Minibinder mutations against a PPOX class F420-dependent oxidoreductase

A tryptophan sits just past the end of a strand on the target, a PPOX class F420-dependent oxidoreductase from Actinomycetota. Nearby loops and a helical stretch rich in isoleucine and aromatic residues complete the site. The binder is a 76-residue minibinder that meets it with three helices. Nothing here is measured in a lab: all structures and outcomes come from computational prediction.

Target sequence: MNTQITDAKYVSLVTFRRSGDRVPTAVWFTKFGDAANTYCVITETNAGKVKRIRKNPKIEIQVCDIKRKVNSNATTYPGVARLVTGSEAIAVRKAIAKRYGITYKIFSIYNTIGSVLKRRNSQPETNIIFTLND

Starting binder: SEEEELEEFEKLMEEPLKELVKENYNEDRLEGLKVQFESDIDDVEDYEKKRFKIALKVLKKELKKAKKEKKKKKNQ

Modelled complex:
Amino acid sequence: MNTQITDAKYVSLVTFRRSGDRVPTAVWFTKFGDAANTYCVITETNAGKVKRIRKNPKIEIQVCDIKRKVNSNATTYPGVARLVTGSEAIAVRKAIAKRYGITYKIFSIYNTIGSVLKRRNSQPETNIIFTLND
Amino acid sequence: SEEEELEEFEKLMEEPLKELVKENYNEDRLEGLKVQFESDIDDVEDYEKKRFKIALKVLKKELKKAKKEKKKKKNQ
Repeated sequence: MNTQITDAKYVSLVTFRRSGDRVPTAVWFTKFGDAANTYCVITETNAGKVKRIRKNPKIEIQVCDIKRKVNSNATTYPGVARLVTGSEAIAVRKAIAKRYGITYKIFSIYNTIGSVLKRRNSQPETNIIFTLND
Repeated sequence: SEEEELEEFEKLMEEPLKELVKENYNEDRLEGLKVQFESDIDDVEDYEKKRFKIALKVLKKELKKAKKEKKKKKNQ
């Protein structure tokens, strides 16, 4: 597996619609735990990528620039993702905070305020762990 | 109404995002957050998209204020 993605600040996380259409989204990520090729992503719990992973755990990773989308010739790293909640979601948040500081809190603020205005319970914090294929 | 809810959402987002930007002013990290939000706008449903756009608007406003304040202090 190519380790060049560990030097990247951002990646394009590709998830798939039921139709098979690729949906790329730029994400923050960092290594997760001690397992090889395993990474995590903090995300908005109601984002489309969360819904897509719930139905199809297949993902692809491509390196991207901070302000640019992935160019068509970028290397594609296939993998699988899983959604995590509870203590594992908290562990993801802590790993992201270690690399990127506390700016991750915008997702918590967004979700909490949105839930308060709709007078509904907050959704469980749901984050992503992915492992790239060897 | 939807319009009133979105106006209230904007109002409620202002102070927490102001504090987040102030406590964590790091241009690269905050720019990355903008990129992720911009990437997700087309990935969410219509009402959620409107909320994402508002959150992004408030974030951009607070970043502009913080950047001006930093330059003002440095130039004085």

Every mutation is in the binder. Each variant is made from the running best, initially the starting design, and compared with it.

With Gly32 to Phe, predicted binding weakens. Gly32, in the second helix, makes a backbone hydrogen bond to target Tyr10. The phenylalanine rests against target Tyr10 and Trp28 instead, but the binder shifts and its first helix loses contact with target Leu117. There seems to be too little room here for a ring.

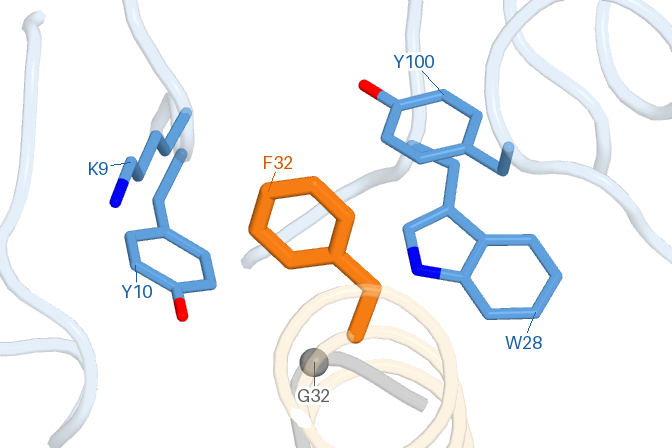
Gly32 to Phe beside target Tyr10 and Trp28, with the old side chain gray, the new one orange and target residues blue. Each close-up shows one of several predicted models, with close polar atoms joined by dashes; the text follows the consensus of the predictions, so the two can differ.

For Phe9 to Val with Ser39 to Ala, predicted affinity is greatly diminished. Phe9, in the first helix, covers target Tyr110, Ile113 and Leu117, while Ser39, in the second, hydrogen bonds to the backbone of target Ala26. The variant has less hydrophobic bulk and lacks the serine hydroxyl, but the model cannot place it reliably, and either loss could be responsible.

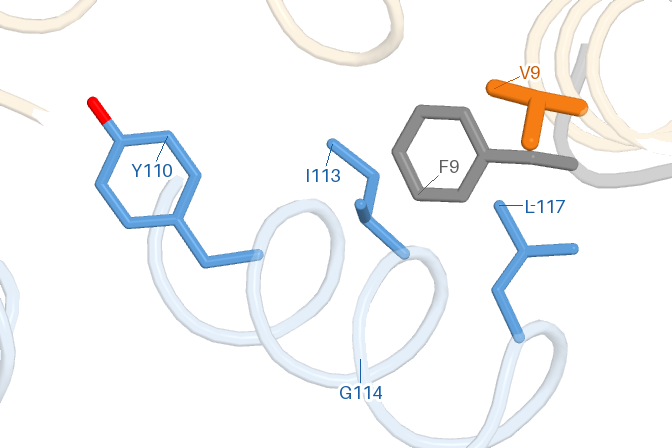
Phe9 to Val with target Tyr110, Ile113, Gly114 and Leu117.

The Val44 to Tyr variant is predicted to bind much worse. Val44, in the loop after the second helix, only grazes target Asn46, Ala47 and Gly48. No dependable complex emerges with tyrosine. Crowding is possible, though such light contacts do not explain the drop.

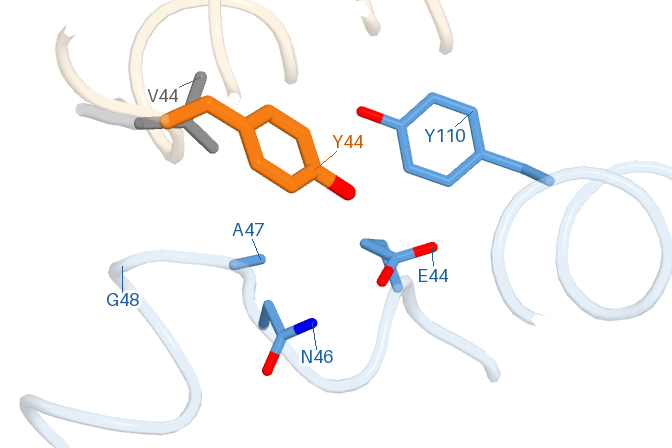
Val44 to Tyr, laid onto the earlier design's pose, near target Asn46, Ala47 and Gly48.

Pro16 to Val sends predicted binding far below the running best. Pro16, in the first helix, lies against target Ile109. Valine should suit that nonpolar neighbor too, yet the binder's placement becomes uncertain, for reasons the contacts do not reveal.

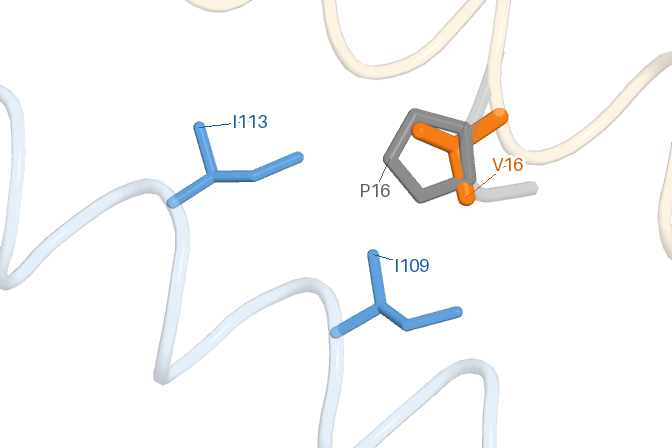
Pro16 to Val with target Ile109 and Ile113.

The Tyr47 to Asn variant's predicted affinity decreases sharply. Tyr47, in the third helix, leans on target Lys118. A short, polar asparagine may be a poor substitute for a ring lying along a lysine, but there is no trustworthy model of the complex to check.

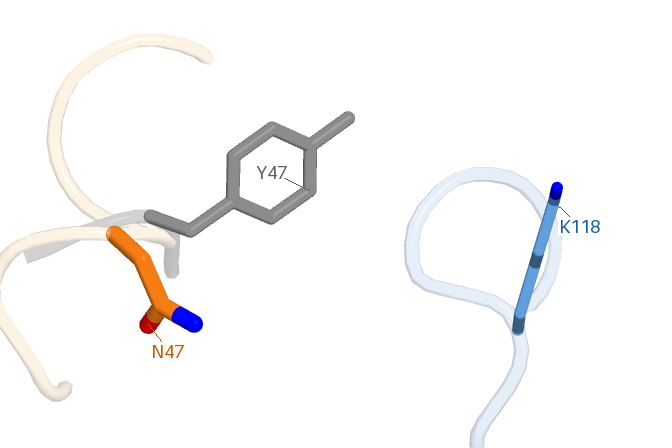
Tyr47 to Asn with target Lys118.

With Met13 to Val and Arg29 to Thr, predicted binding holds steady. Met13, in the first helix, reaches target Ile109, Tyr110 and Ile113, whereas valine reaches only Ile109. In the second helix, threonine keeps the hydrogen bond from Arg29 to the backbone of target Tyr100 and trades packing on that residue for target Ile102. Both changes may be tolerated, or they may offset each other. The starting design remains the running best.

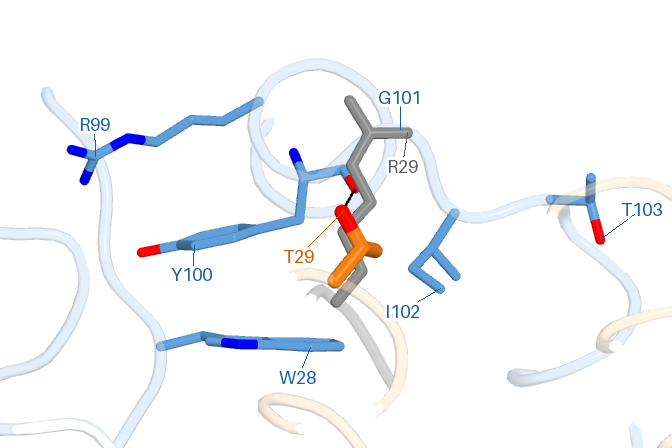
Arg29 to Thr near target Tyr100, Ile102 and Thr103.

For Pro16 to Val with Gln36 to Tyr, predicted affinity improves over the running best. Val16 keeps the contact with target Ile109. Gln36, in the second helix, touches target Val27 and Phe107 and hydrogen bonds to the backbone of target Trp28 and Ile42. Tyrosine instead nestles against target Trp28, Phe107 and Glu44, hydrogen bonding to both the backbone and side chain of Glu44. Since Val16 alone fares badly, the gain probably depends on the tyrosine, whose ring and hydroxyl suit this mixed aromatic and polar pocket. Both mutations are carried forward.

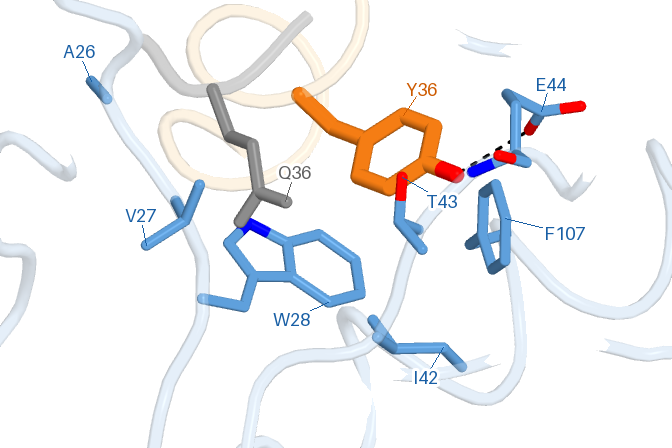
Gln36 to Tyr among target Trp28, Ile42, Glu44 and Phe107.

The Phe37 to Tyr variant is expected to bind much worse. Phe37, in the second helix, sits against target Phe107 and Tyr110. Adding just a hydroxyl leaves the binder without a convincing placement, perhaps because this hydrophobic spot offers it neither room nor a partner.

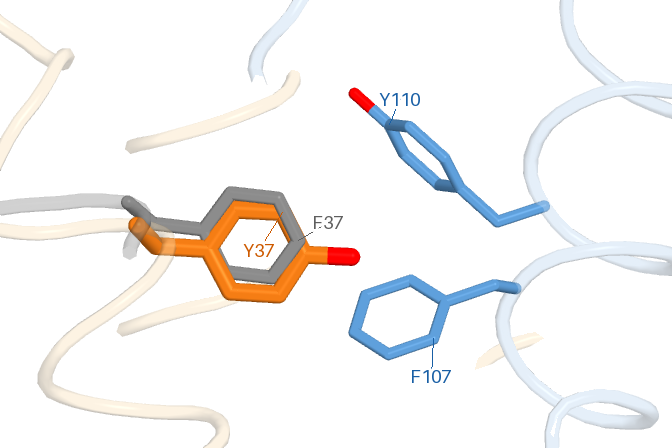
Phe37 to Tyr with target Phe107 and Tyr110.

Phe9 to Trp takes predicted binding steeply down. The model cannot settle on a complex once the larger ring replaces the one covering target Tyr110, Ile113 and Leu117. Together with the earlier variant containing valine here, this suggests that phenylalanine's size and shape matter.

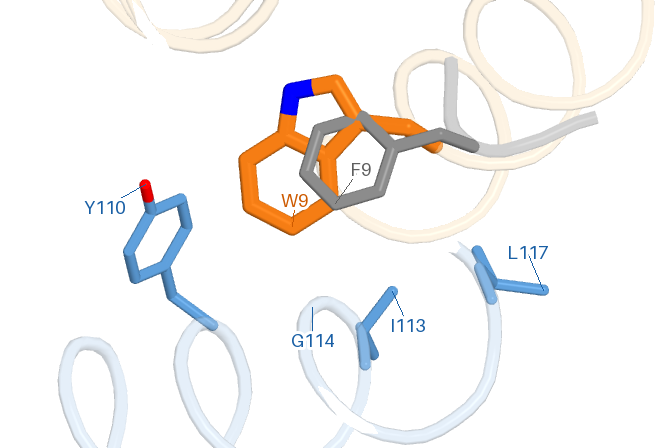
Phe9 to Trp with target Tyr110, Ile113, Gly114 and Leu117.

With Glu31 to Lys and Tyr36 to Ile, predicted affinity decreases. Lys31, in the second helix, touches target Ile66 as the glutamate does. Ile36 contacts target Val27, Trp28 and Phe107 but cannot make the tyrosine's hydrogen bonds to target Glu44. That loss is a plausible cause, although the charge reversal may contribute.

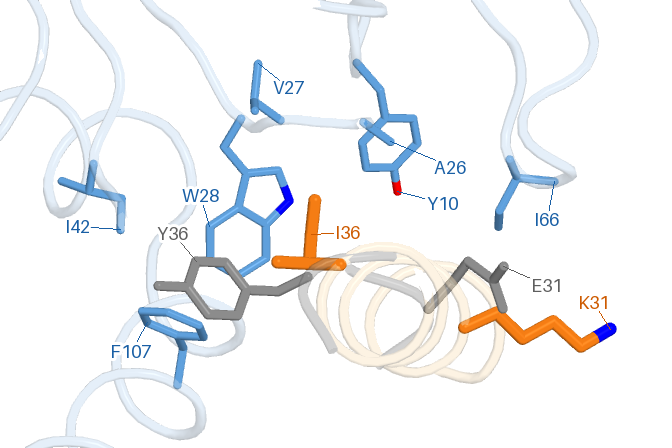
Tyr36 to Ile and Glu31 to Lys with target Val27, Trp28, Ile66 and Phe107.

With Tyr36 to Ile and Glu45 to Asp, modelled binding weakens. Isoleucine again keeps target Trp28 and Phe107 and loses Glu44. In the binder's loop, Glu45 forms a salt bridge with target Lys51, while the shorter aspartate finds no stable partner. The shared isoleucine points to the value of Tyr36, though neither variant isolates it.

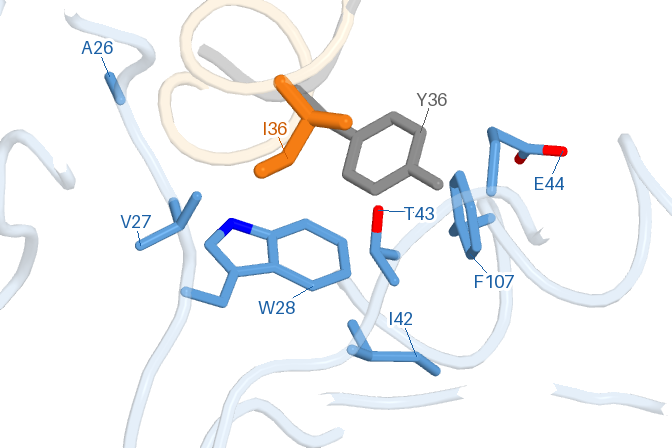
Tyr36 to Ile with target Trp28, Glu44 and Phe107.

For Phe37 to Ala, predicted affinity is greatly diminished. Alanine removes the ring that meets target Phe107 and Tyr110, and no reliable complex results. With tyrosine also disfavored, the position appears to need a side chain that is both bulky and fully nonpolar.

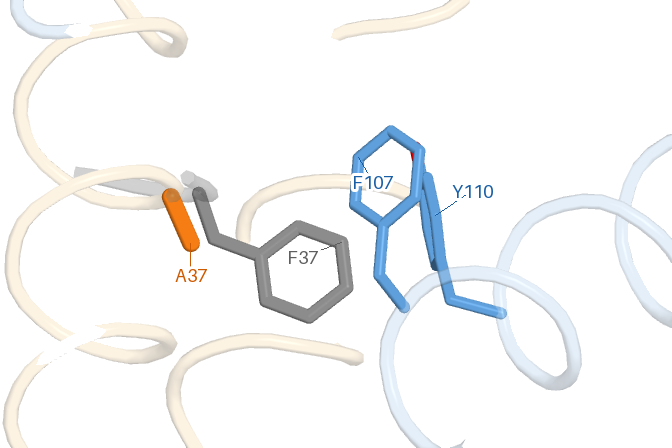
Phe37 to Ala with target Phe107 and Tyr110.

The variant with Glu45 to Lys and Glu48 to Leu is predicted to bind far worse. Lysine puts a positive charge where Glu45 pairs with target Lys51. Leucine, in the third helix, removes an acid lying close to target Glu44, but also gives up its hydrogen bond to target Tyr110. The binder's placement is too uncertain to show which matters.

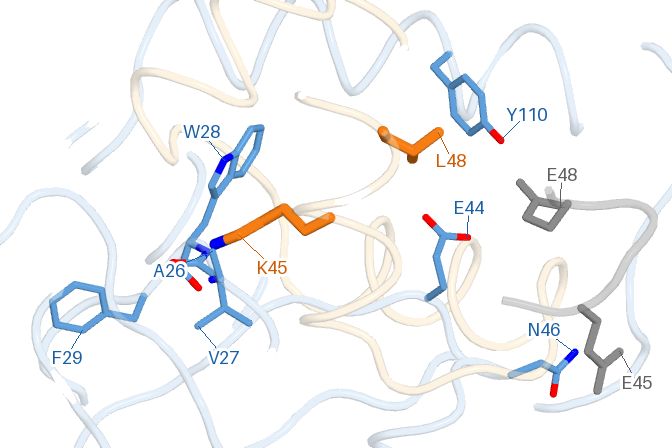
Glu48 to Leu and Glu45 to Lys, laid onto the earlier design's pose, near target Glu44, Asn46 and Tyr110.

Phe52 to Arg takes predicted binding up from the running best. Phe52, in the third helix, rests on target Glu44 and Tyr110. Arginine forms a salt bridge with that glutamate, which likely suits an acidic group better than a nonpolar ring does. Elsewhere, binder Val35 picks up target Ala26 and Val27, while binder Tyr36 stops packing against Glu44. Arg52 is carried forward.

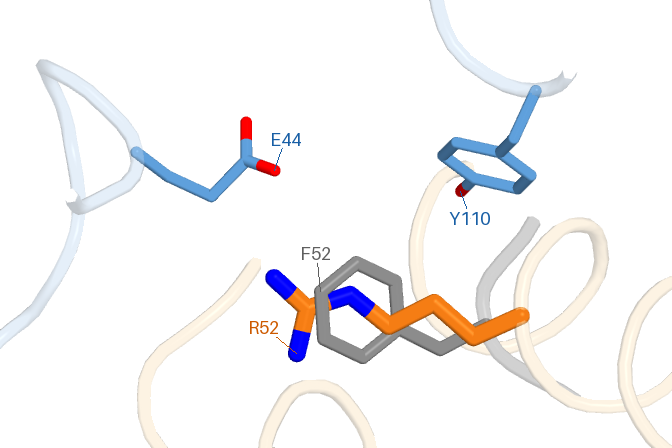
Phe52 to Arg with target Glu44 and Tyr110.

The Leu20 to Trp variant's predicted affinity decreases sharply. Leu20, in the first helix, touches target Lys105 and Ile106, and tryptophan touches Ile102 and Ile106. Binder Leu33 and Phe37 both lose target Phe107, and binder Met13 loses target Ile113, suggesting that the large ring wedges the hydrophobic surfaces apart.

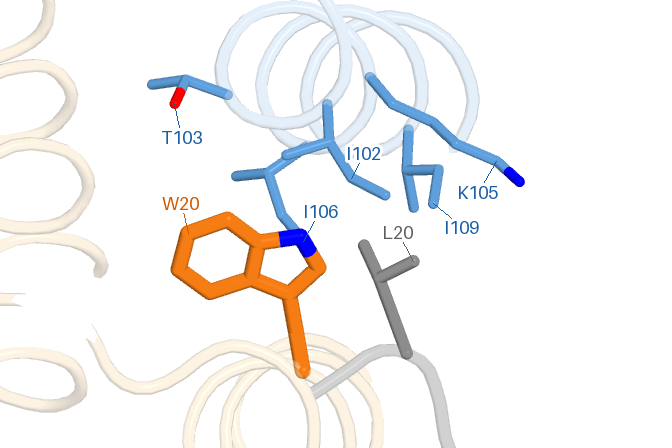
Leu20 to Trp near target Ile102, Lys105 and Ile106.

With Asp40 to Asn, predicted binding weakens. Asp40, in the second helix, lies against target Thr25 and forms a salt bridge with target Lys49. The similarly sized but neutral asparagine only brushes them, so the charge probably matters. Binder Asp43 takes up a salt bridge with Lys49, apparently without making good the loss.

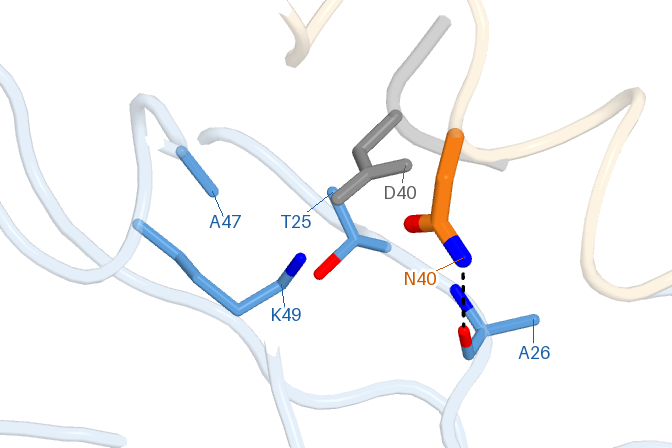
Asp40 to Asn with target Thr25, Ala26 and Lys49.

For Arg29 to Leu, predicted affinity improves greatly over the running best. By now Arg29 has lost its hydrogen bond to target Tyr100 and lies on target Ile102 and Ile106. Leucine keeps both and adds target Thr103, while binder Tyr36 packs against target Thr43 and Glu44. A medium-sized hydrophobic side chain probably fits this patch better than a charged one, or than the small, polar threonine of the earlier double variant. Leu29 is carried forward.

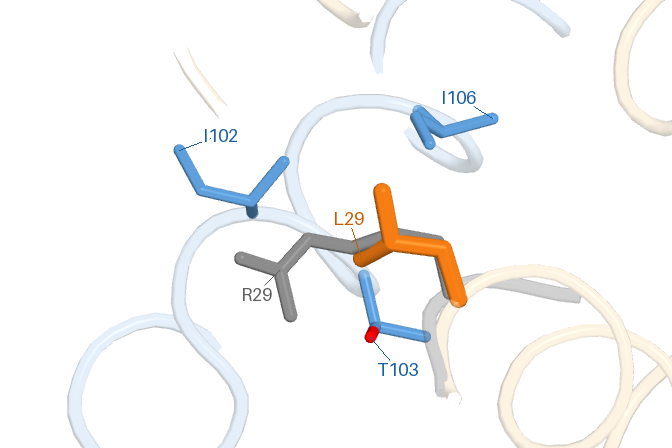
Arg29 to Leu with target Ile102, Thr103 and Ile106.

This variant is the best overall, with a confidently modelled interface and predicted binding far better than the start. It carries Pro16 to Val, Arg29 to Leu, Gln36 to Tyr and Phe52 to Arg.

Final binder: SEEEELEEFEKLMEEVLKELVKENYNEDLLEGLKVYFESDIDDVEDYEKKRRKIALKVLKKELKKAKKEKKKKKNQ

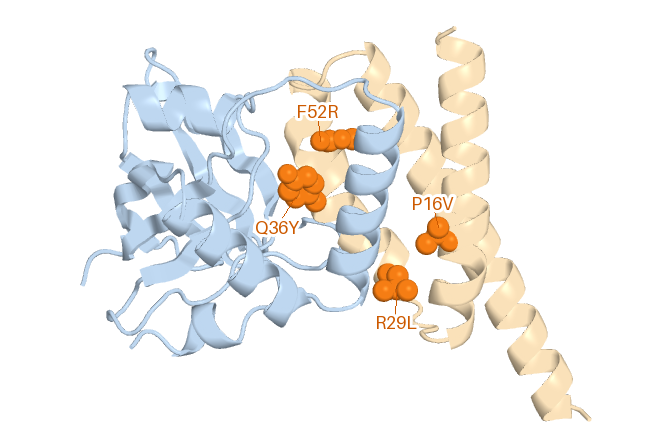
The whole final complex, with the target pale blue, the binder pale orange and side chains that differ from the start as orange spheres.

The predictions favor closely fitted hydrophobic side chains along the target's helical stretch: binder Leu20 and Leu29 against target Ile102 and Ile106, binder Phe37 against target Phe107 and Tyr110, and binder Phe9 against target Tyr110, Ile113 and Leu117. Beside target Trp28, they favor glycine at binder position 32 and a ring with a hydrogen-bonding tip at 36. Around this core they favor complementary charges, with binder Arg52 at target Glu44 and binder Asp40 at target Lys49.

They disfavor larger rings at binder positions 9, 20, 32 and 44, shrinking Phe37 or giving it a hydroxyl, replacing Tyr47 with asparagine, and neutralizing Asp40. The evidence for keeping binder Ser39, Glu45 and Glu48 is weaker because it comes from double mutations, and Val16 is favored only in the company of Tyr36.